# Shaping a Minibinder to a Substrate-Binding Domain

A cysteine just past the end of a β-strand marks this site on a substrate-binding domain-containing protein from *Victivallis*. Beside the strand lies a largely nonpolar helix face. All structures and binding outcomes below were predicted, with no experimental measurement behind them.

Target: MPQLESSPADVLIVCPPSRPITPQEIVFAANSSKPVIFLGRNLVDASLHCTFRKYEFGMSLLVDYLKEKGHRKLAILSAEAPVGGNRIEAEAFVEYAAARECEVVRIPCTAEVGNYTPAIAHDALFHYLELHGADFTALFVISEYAAQGALLALSEHGLRVPEDVSVVGSGSALCAGYMHPPLTTVGVNQHESMAALARAIHHMWDRFDGGERIALFSIPKITERASVCTITKFNCPKHKENRI

Starting binder: MEMYRQYLEDILELQKRSGKKITMIPPNDMPNVKKFEKVLKVLEKFMDKMMKLAAKGEEGQKEANKEREKLMKKLKKAKSLEEMKKLVKEAIN

A model of the two together, with the target as the first chain:
Amino acid sequence: MPQLESSPADVLIVCPPSRPITPQEIVFAANSSKPVIFLGRNLVDASLHCTFRKYEFGMSLLVDYLKEKGHRKLAILSAEAPVGGNRIEAEAFVEYAAARECEVVRIPCTAEVGNYTPAIAHDALFHYLELHGADFTALFVISEYAAQGALLALSEHGLRVPEDVSVVGSGSALCAGYMHPPLTTVGVNQHESMAALARAIHHMWDRFDGGERIALFSIPKITERASVCTITKFNCPKHKENRI
Amino acid sequence: MEMYRQYLEDILELQKRSGKKITMIPPNDMPNVKKFEKVLKVLEKFMDKMMKLAAKGEEGQKEANKEREKLMKKLKKAKSLEEMKKLVKEAIN
């Protein structure tokens, strides 16, 4: 935060840290002569300029999407540090799945800030598959970045995506379209979010010291690619013991 | 590399659309965040130059937009953070 005090910028944008916003950050933003805007926060303080992500809504969309395609045995692989939106997504996914009569297997996985998460996801899923096989038909990976490792682990166990296991990642589709197969994702369109923020900054510029606050909601959506298939009687994974 | 490109593109688009000089603090769990912060420092100088050009009037604003677009095209092809930093430095000069 010392950089915020000395910056020559007109607007300070704070990307989410791995930790909650501190009281010192709130005081700094409130006393700043420059607008300080916090991105991607699910917690709202009326004294802050924020953009928000409706993570819970994104998980509602994802569960409904998977259920519509016939999936009932789901898994979650949380391969990102369990802070901010990552924790909220993981908790909401399990809660909404239960509410819609879907089972969720939690693949044990521990990640910390600074980890190379594709490797974390790979090792966790590889180990799980060694012990249990794929006792799920659809896998949700936090994040799409980490999903690269999950796809590799599935391939190493001879499981085809989407034919044997459907896979969805969370994120902004940074690399999802280049994966093999191209990865279906749930997340906020980053270009649209930035355009809305730029318009808000432009239109509110002369009113920032007048007490008005930016409060922009970024609504997640499903970006369908090639990593999810519809489950029918023909596609049923009744051969769990045959997945070797 | 795509994550770094997206952050730089977001900053440049925010400046272009808002008309304001933007500073973005990257998340501390970003891979190679310290190297990326060095790129952001150089980008700040580029953004300051673009604001000074825009302040000269309509022709200056048009030139600033052209320079932002040219830099964004080059950054799409960058293969490393060091190359990104070099490309931003070249765009300042």

The 93-residue binder, which served as the first lead, paired a strand with the target's strand and laid its first helix against the target's helix. Every swap was made in the binder, starting from the current lead.

## Variant 1

L14T with M24R, compared with the current lead, produced far looser predicted binding. No reliable pose emerged. The binder's helix residue L14 had rested against target I13, M194, L197 and A198, and its strand residue M24 against target I13 and C15. Polar replacements probably suited this oily surface poorly.

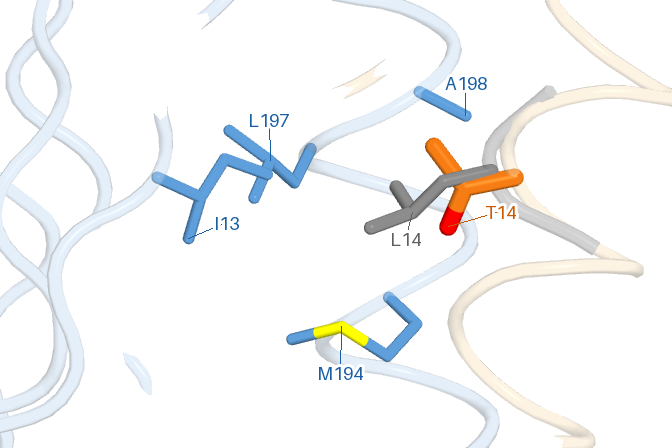
L14T overlaid on the earlier pose near target I13, M194, L197 and A198, with the old side chain gray, the new orange and target residues blue. Dashes in these pictures mark polar contacts in a single prediction; only those that persist from model to model count as bonds in the text.

## Variant 2

Computationally, the binder carrying Q6D, K20I, N28L and V88I bound less well than the current lead. Binder Q6 had touched target Q190, and K20 had lain against target D10 and W205. Losing lysine beside an aspartate may have hurt, but the uncertain pose left the cause open.

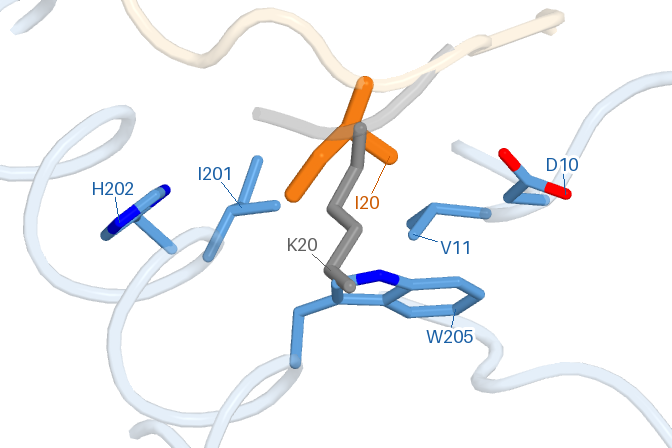
K20I near target D10, V11, I201, H202 and W205.

## Variant 3

For the E2W, Y7M, L14W and P27F variant, predicted binding deteriorated sharply. The binder found no dependable placement. Tryptophan may have been too bulky for leucine's niche, although binder Y7 and P27, both neighbors of target C15, also changed.

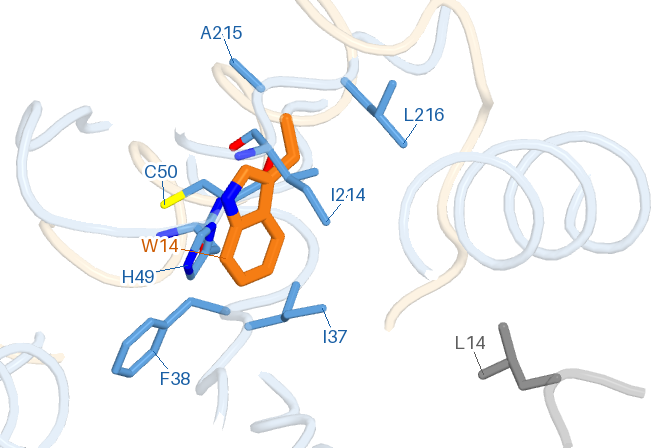
L14W overlaid on the earlier pose, with target I37, F38, H49, C50 and L216.

## Variant 4

R17A with D29S left predicted affinity about unchanged, and the lead stayed. Binder A17 only grazed target A198, and S29 lost target V113. Removing arginine's positive charge from near target R199 may have compensated, as may a shifted pose in which binder E13 hydrogen-bonded to target H191.

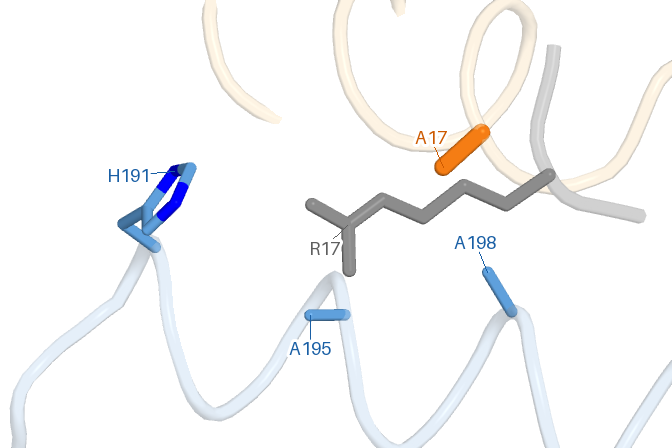
R17A beside target H191, A195 and A198.

## Variant 5

Q6K with D10K produced looser modelled binding than the current lead. The pose became uncertain. Both helix positions had contacted target Q190, binder D10 through a hydrogen bond. Lysine cannot accept such a bond as aspartate can, which may explain the loss.

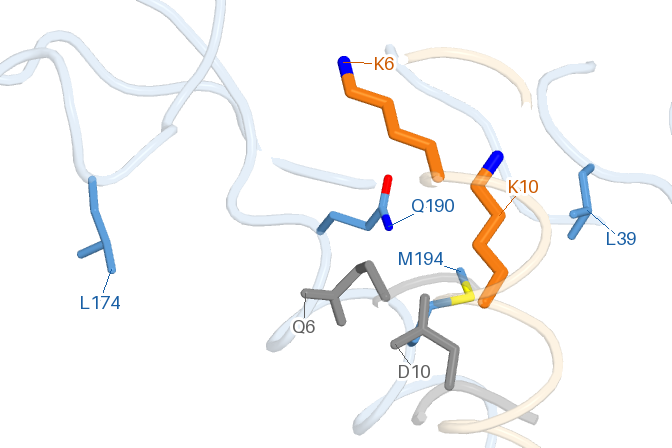
Q6K and D10K near target L39, L174, Q190 and M194.

## Variant 6

Computationally, the binder carrying S18T and P26L bound more favorably and became the current lead. Binder T18 kept serine's contacts with target A198 and I201 while adding a methyl group. In the loop after the binder's strand, L26 settled against target C15, which proline had only brushed. Either swap could have helped by covering nonpolar surface.

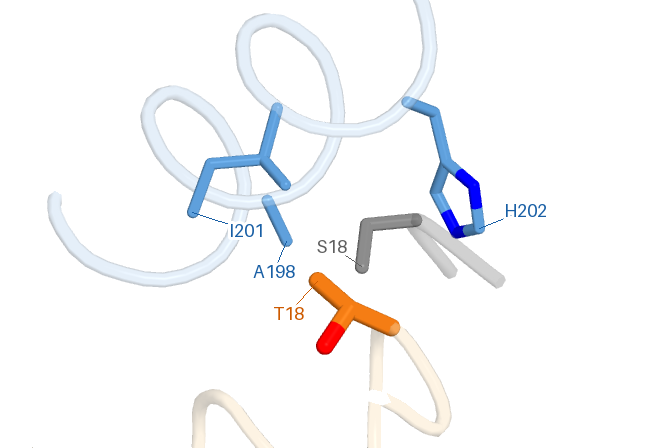
S18T beside target A198, I201 and H202.

## Variant 7

For the M1W, E13R, N32Q and K41Q variant, binding probably deteriorated. Binder E13 had leaned on target M194, whereas R13 merely skimmed target H191. Binder W1 made only glancing contacts, and positions 32 and 41 stayed off the interface. The lost methionine contact was a plausible cause.

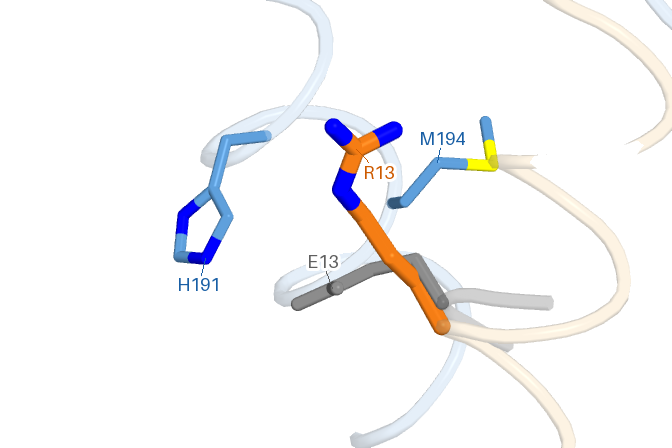
E13R near target H191 and M194.

## Variant 8

L14Y with I22A lowered predicted affinity greatly. No convincing complex formed. Tyrosine may have crowded the space by target M194, L197 and A198, while alanine removed most of a strand side chain that had covered target V11 and I13.

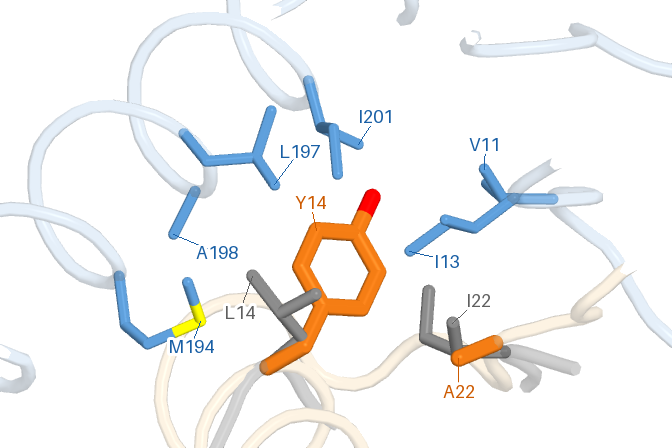
L14Y and I22A overlaid on the earlier pose, with target V11, I13, M194, L197, A198 and I201.

## Variant 9

E2S, R17K, I22Q and P27T together produced far looser modelled binding. The binder had no settled pose. Its R17 had hydrogen-bonded to target H191, I22 had covered target V11 and I13, and P27 had met target P17. Polar groups at the latter two nonpolar sites were likely liabilities.

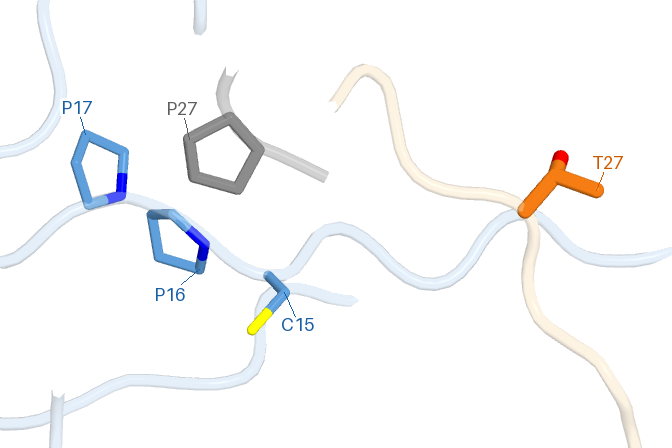
P27T overlaid on the earlier pose, with target C15, P16 and P17.

## Variant 10

Computationally, the binder carrying M3F and I25S bound less well than the current lead. Binder position 3 made no lasting contact either way. In the strand, S25 touched target L4 but gave up isoleucine's contacts with target L12, V14 and F28. A side-chain hydrogen bond replaced the backbone pairing with target C15, suggesting that serine supported the strand poorly.

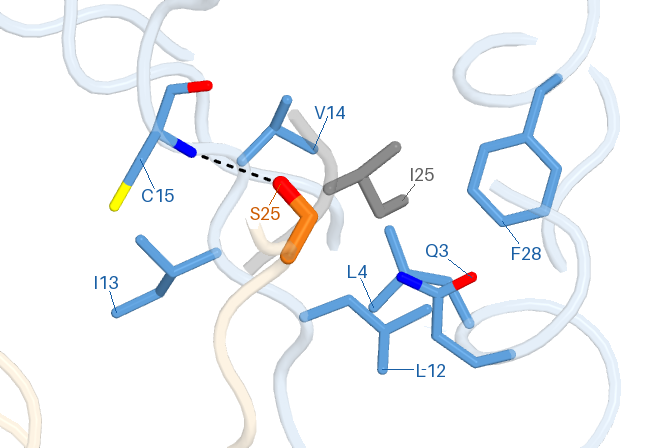
I25S among target L4, L12, I13, V14, C15 and F28.

## Variant 11

For the E13L and R17Y variant, predicted binding improved, making it the current lead. Binder L13 extended glutamate's contact with target M194 to Q190 and H191. Like arginine, binder Y17 hydrogen-bonded to target H191 and covered A195 and A198, but it also reached M194. Uncharged side chains apparently suited this helix face, though neither swap was tested alone.

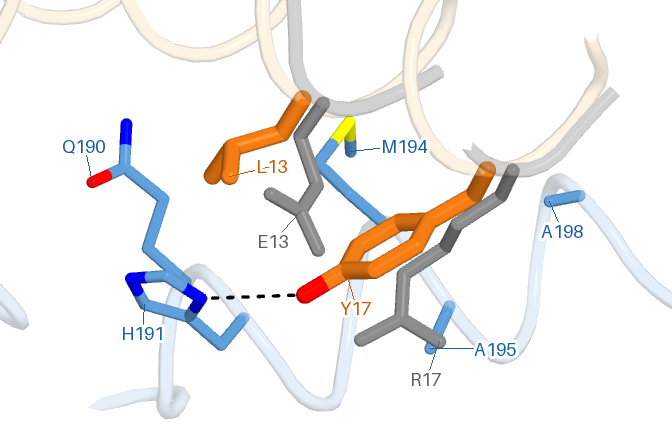
E13L and R17Y against target Q190, H191, M194, A195 and A198.

## Variant 12

K21M with I25T kept predicted affinity about level, so the lead stayed. Binder M21 traded contact with target D10 for A9 and added backbone bonding to D10. Binder T25 retained target L12 and V14 and the backbone pairing with I13 and C15. Unlike serine, threonine shares isoleucine's strand-favoring β-branch, which may explain the tolerance.

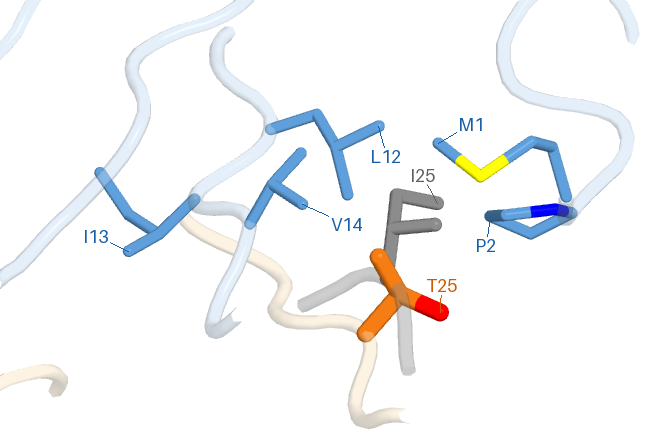
I25T near target P2, L12, I13 and V14.

## Variant 13

R5I, K21M, I25T and R68I together produced tighter modelled binding, and all four passed into the current lead. Binder I5 lost arginine's hydrogen bond to target Y145 but stayed against that residue, which binder M1 now also touched. Since K21M with I25T had been neutral and position 68 lay off the interface, R5I was the likeliest contributor, though it was not isolated.

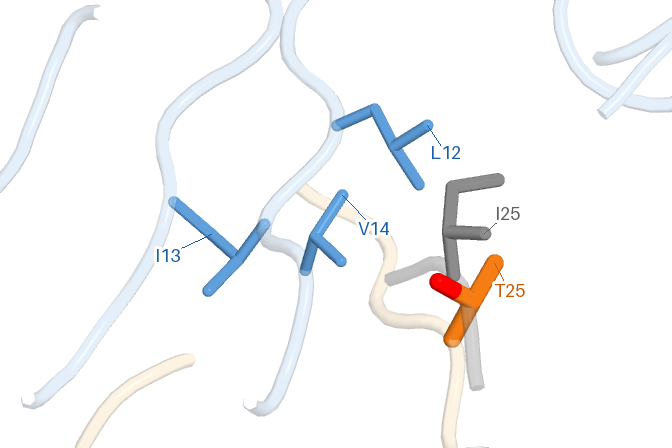
I25T beside target L12, I13 and V14.

## Variant 14

Computationally, the binder carrying L14I and T23F bound less well than the current lead. Binder I14 kept target M194 and A198 but lost I13 and L197. Binder F23 reached target Q3, L4 and S7, yet the pose shifted and binder M1 lost target N115 and Y145. Altered branching or added bulk may have displaced the helix.

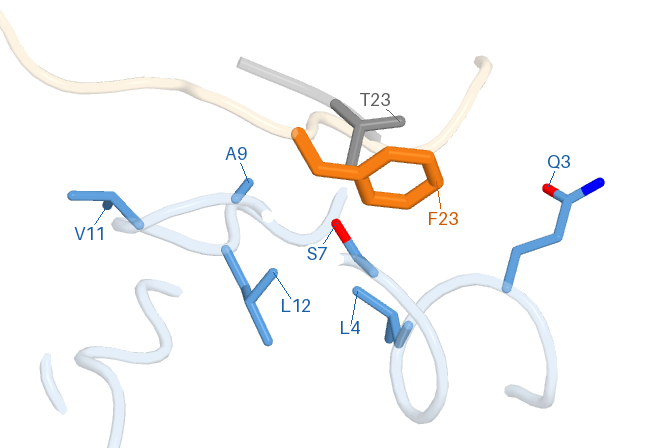
T23F among target Q3, L4, S7, A9, V11 and L12.

## Variant 15

For the M1R and K76E variant, binding probably weakened. Binder R1 hydrogen-bonded to target Y145 but lacked methionine's backbone bond to N115. Binder E76 stayed against target L174 and bonded to the C175 backbone. These gains may have been outweighed as binder Y4 left target G114 and binder E2 approached the like-charged target E144.

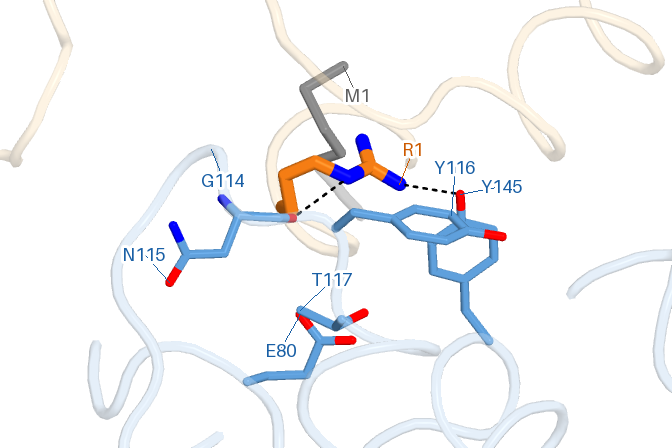
M1R near target E80, G114, N115, Y116 and Y145.

## Variant 16

Y17N with D29Y lowered predicted affinity greatly. Binder N17 kept only target A198, losing tyrosine's hydrogen bonds and its cover of M194 and A195, while Y29 just grazed target P16. The pose shifted, and binder M1 lost target N115 and Y145. Losing the ring probably mattered, although an earlier lead had tolerated alanine here.

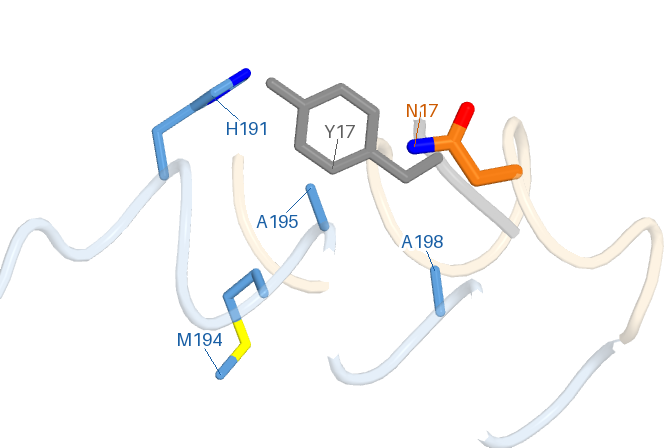
Y17N near target H191, M194, A195 and A198.

## What the target wants

Variant 13 was best overall, with a confidently modelled interface and far better predicted binding than the start. It carried R5I, E13L, R17Y, S18T, K21M, I25T, P26L and R68I.

Final binder: MEMYIQYLEDILLLQKYTGKMITMTLPNDMPNVKKFEKVLKVLEKFMDKMMKLAAKGEEGQKEANKEIEKLMKKLKKAKSLEEMKKLVKEAIN

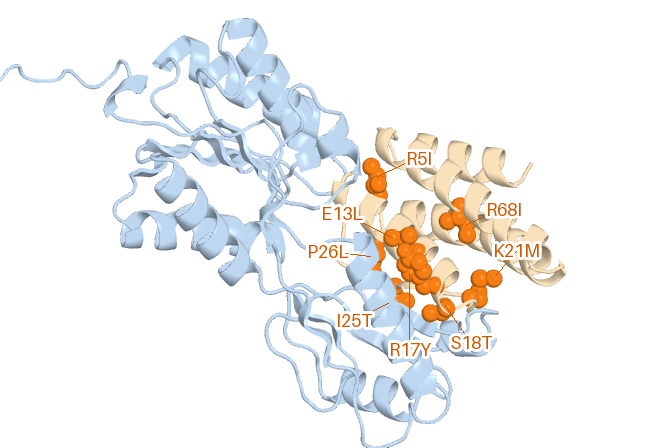
The final complex, with the target pale blue, the binder pale orange and side chains changed from the start as orange spheres.

The predictions favor a binder helix that covers target M194 through I201 with L13, L14, Y17 and T18, while binder D10 and Y17 hydrogen-bond to target Q190 and H191. Near the binder's N-terminus, they favor nonpolar M1 and I5 against target Y145.

They also favor backbone pairing between binder residues 21–25 and target D10 through C15. This stretch did best with I22 and M24 against target V11 and I13, isoleucine or threonine at 25, and L26 and P27 just beyond it, by target C15.

Every variant that replaced binder L14 or I22 was predicted to bind worse, as were those with lysine at 6 and 10, serine at 25 or asparagine at 17. These are changes to avoid, with the caution that each came alongside other swaps.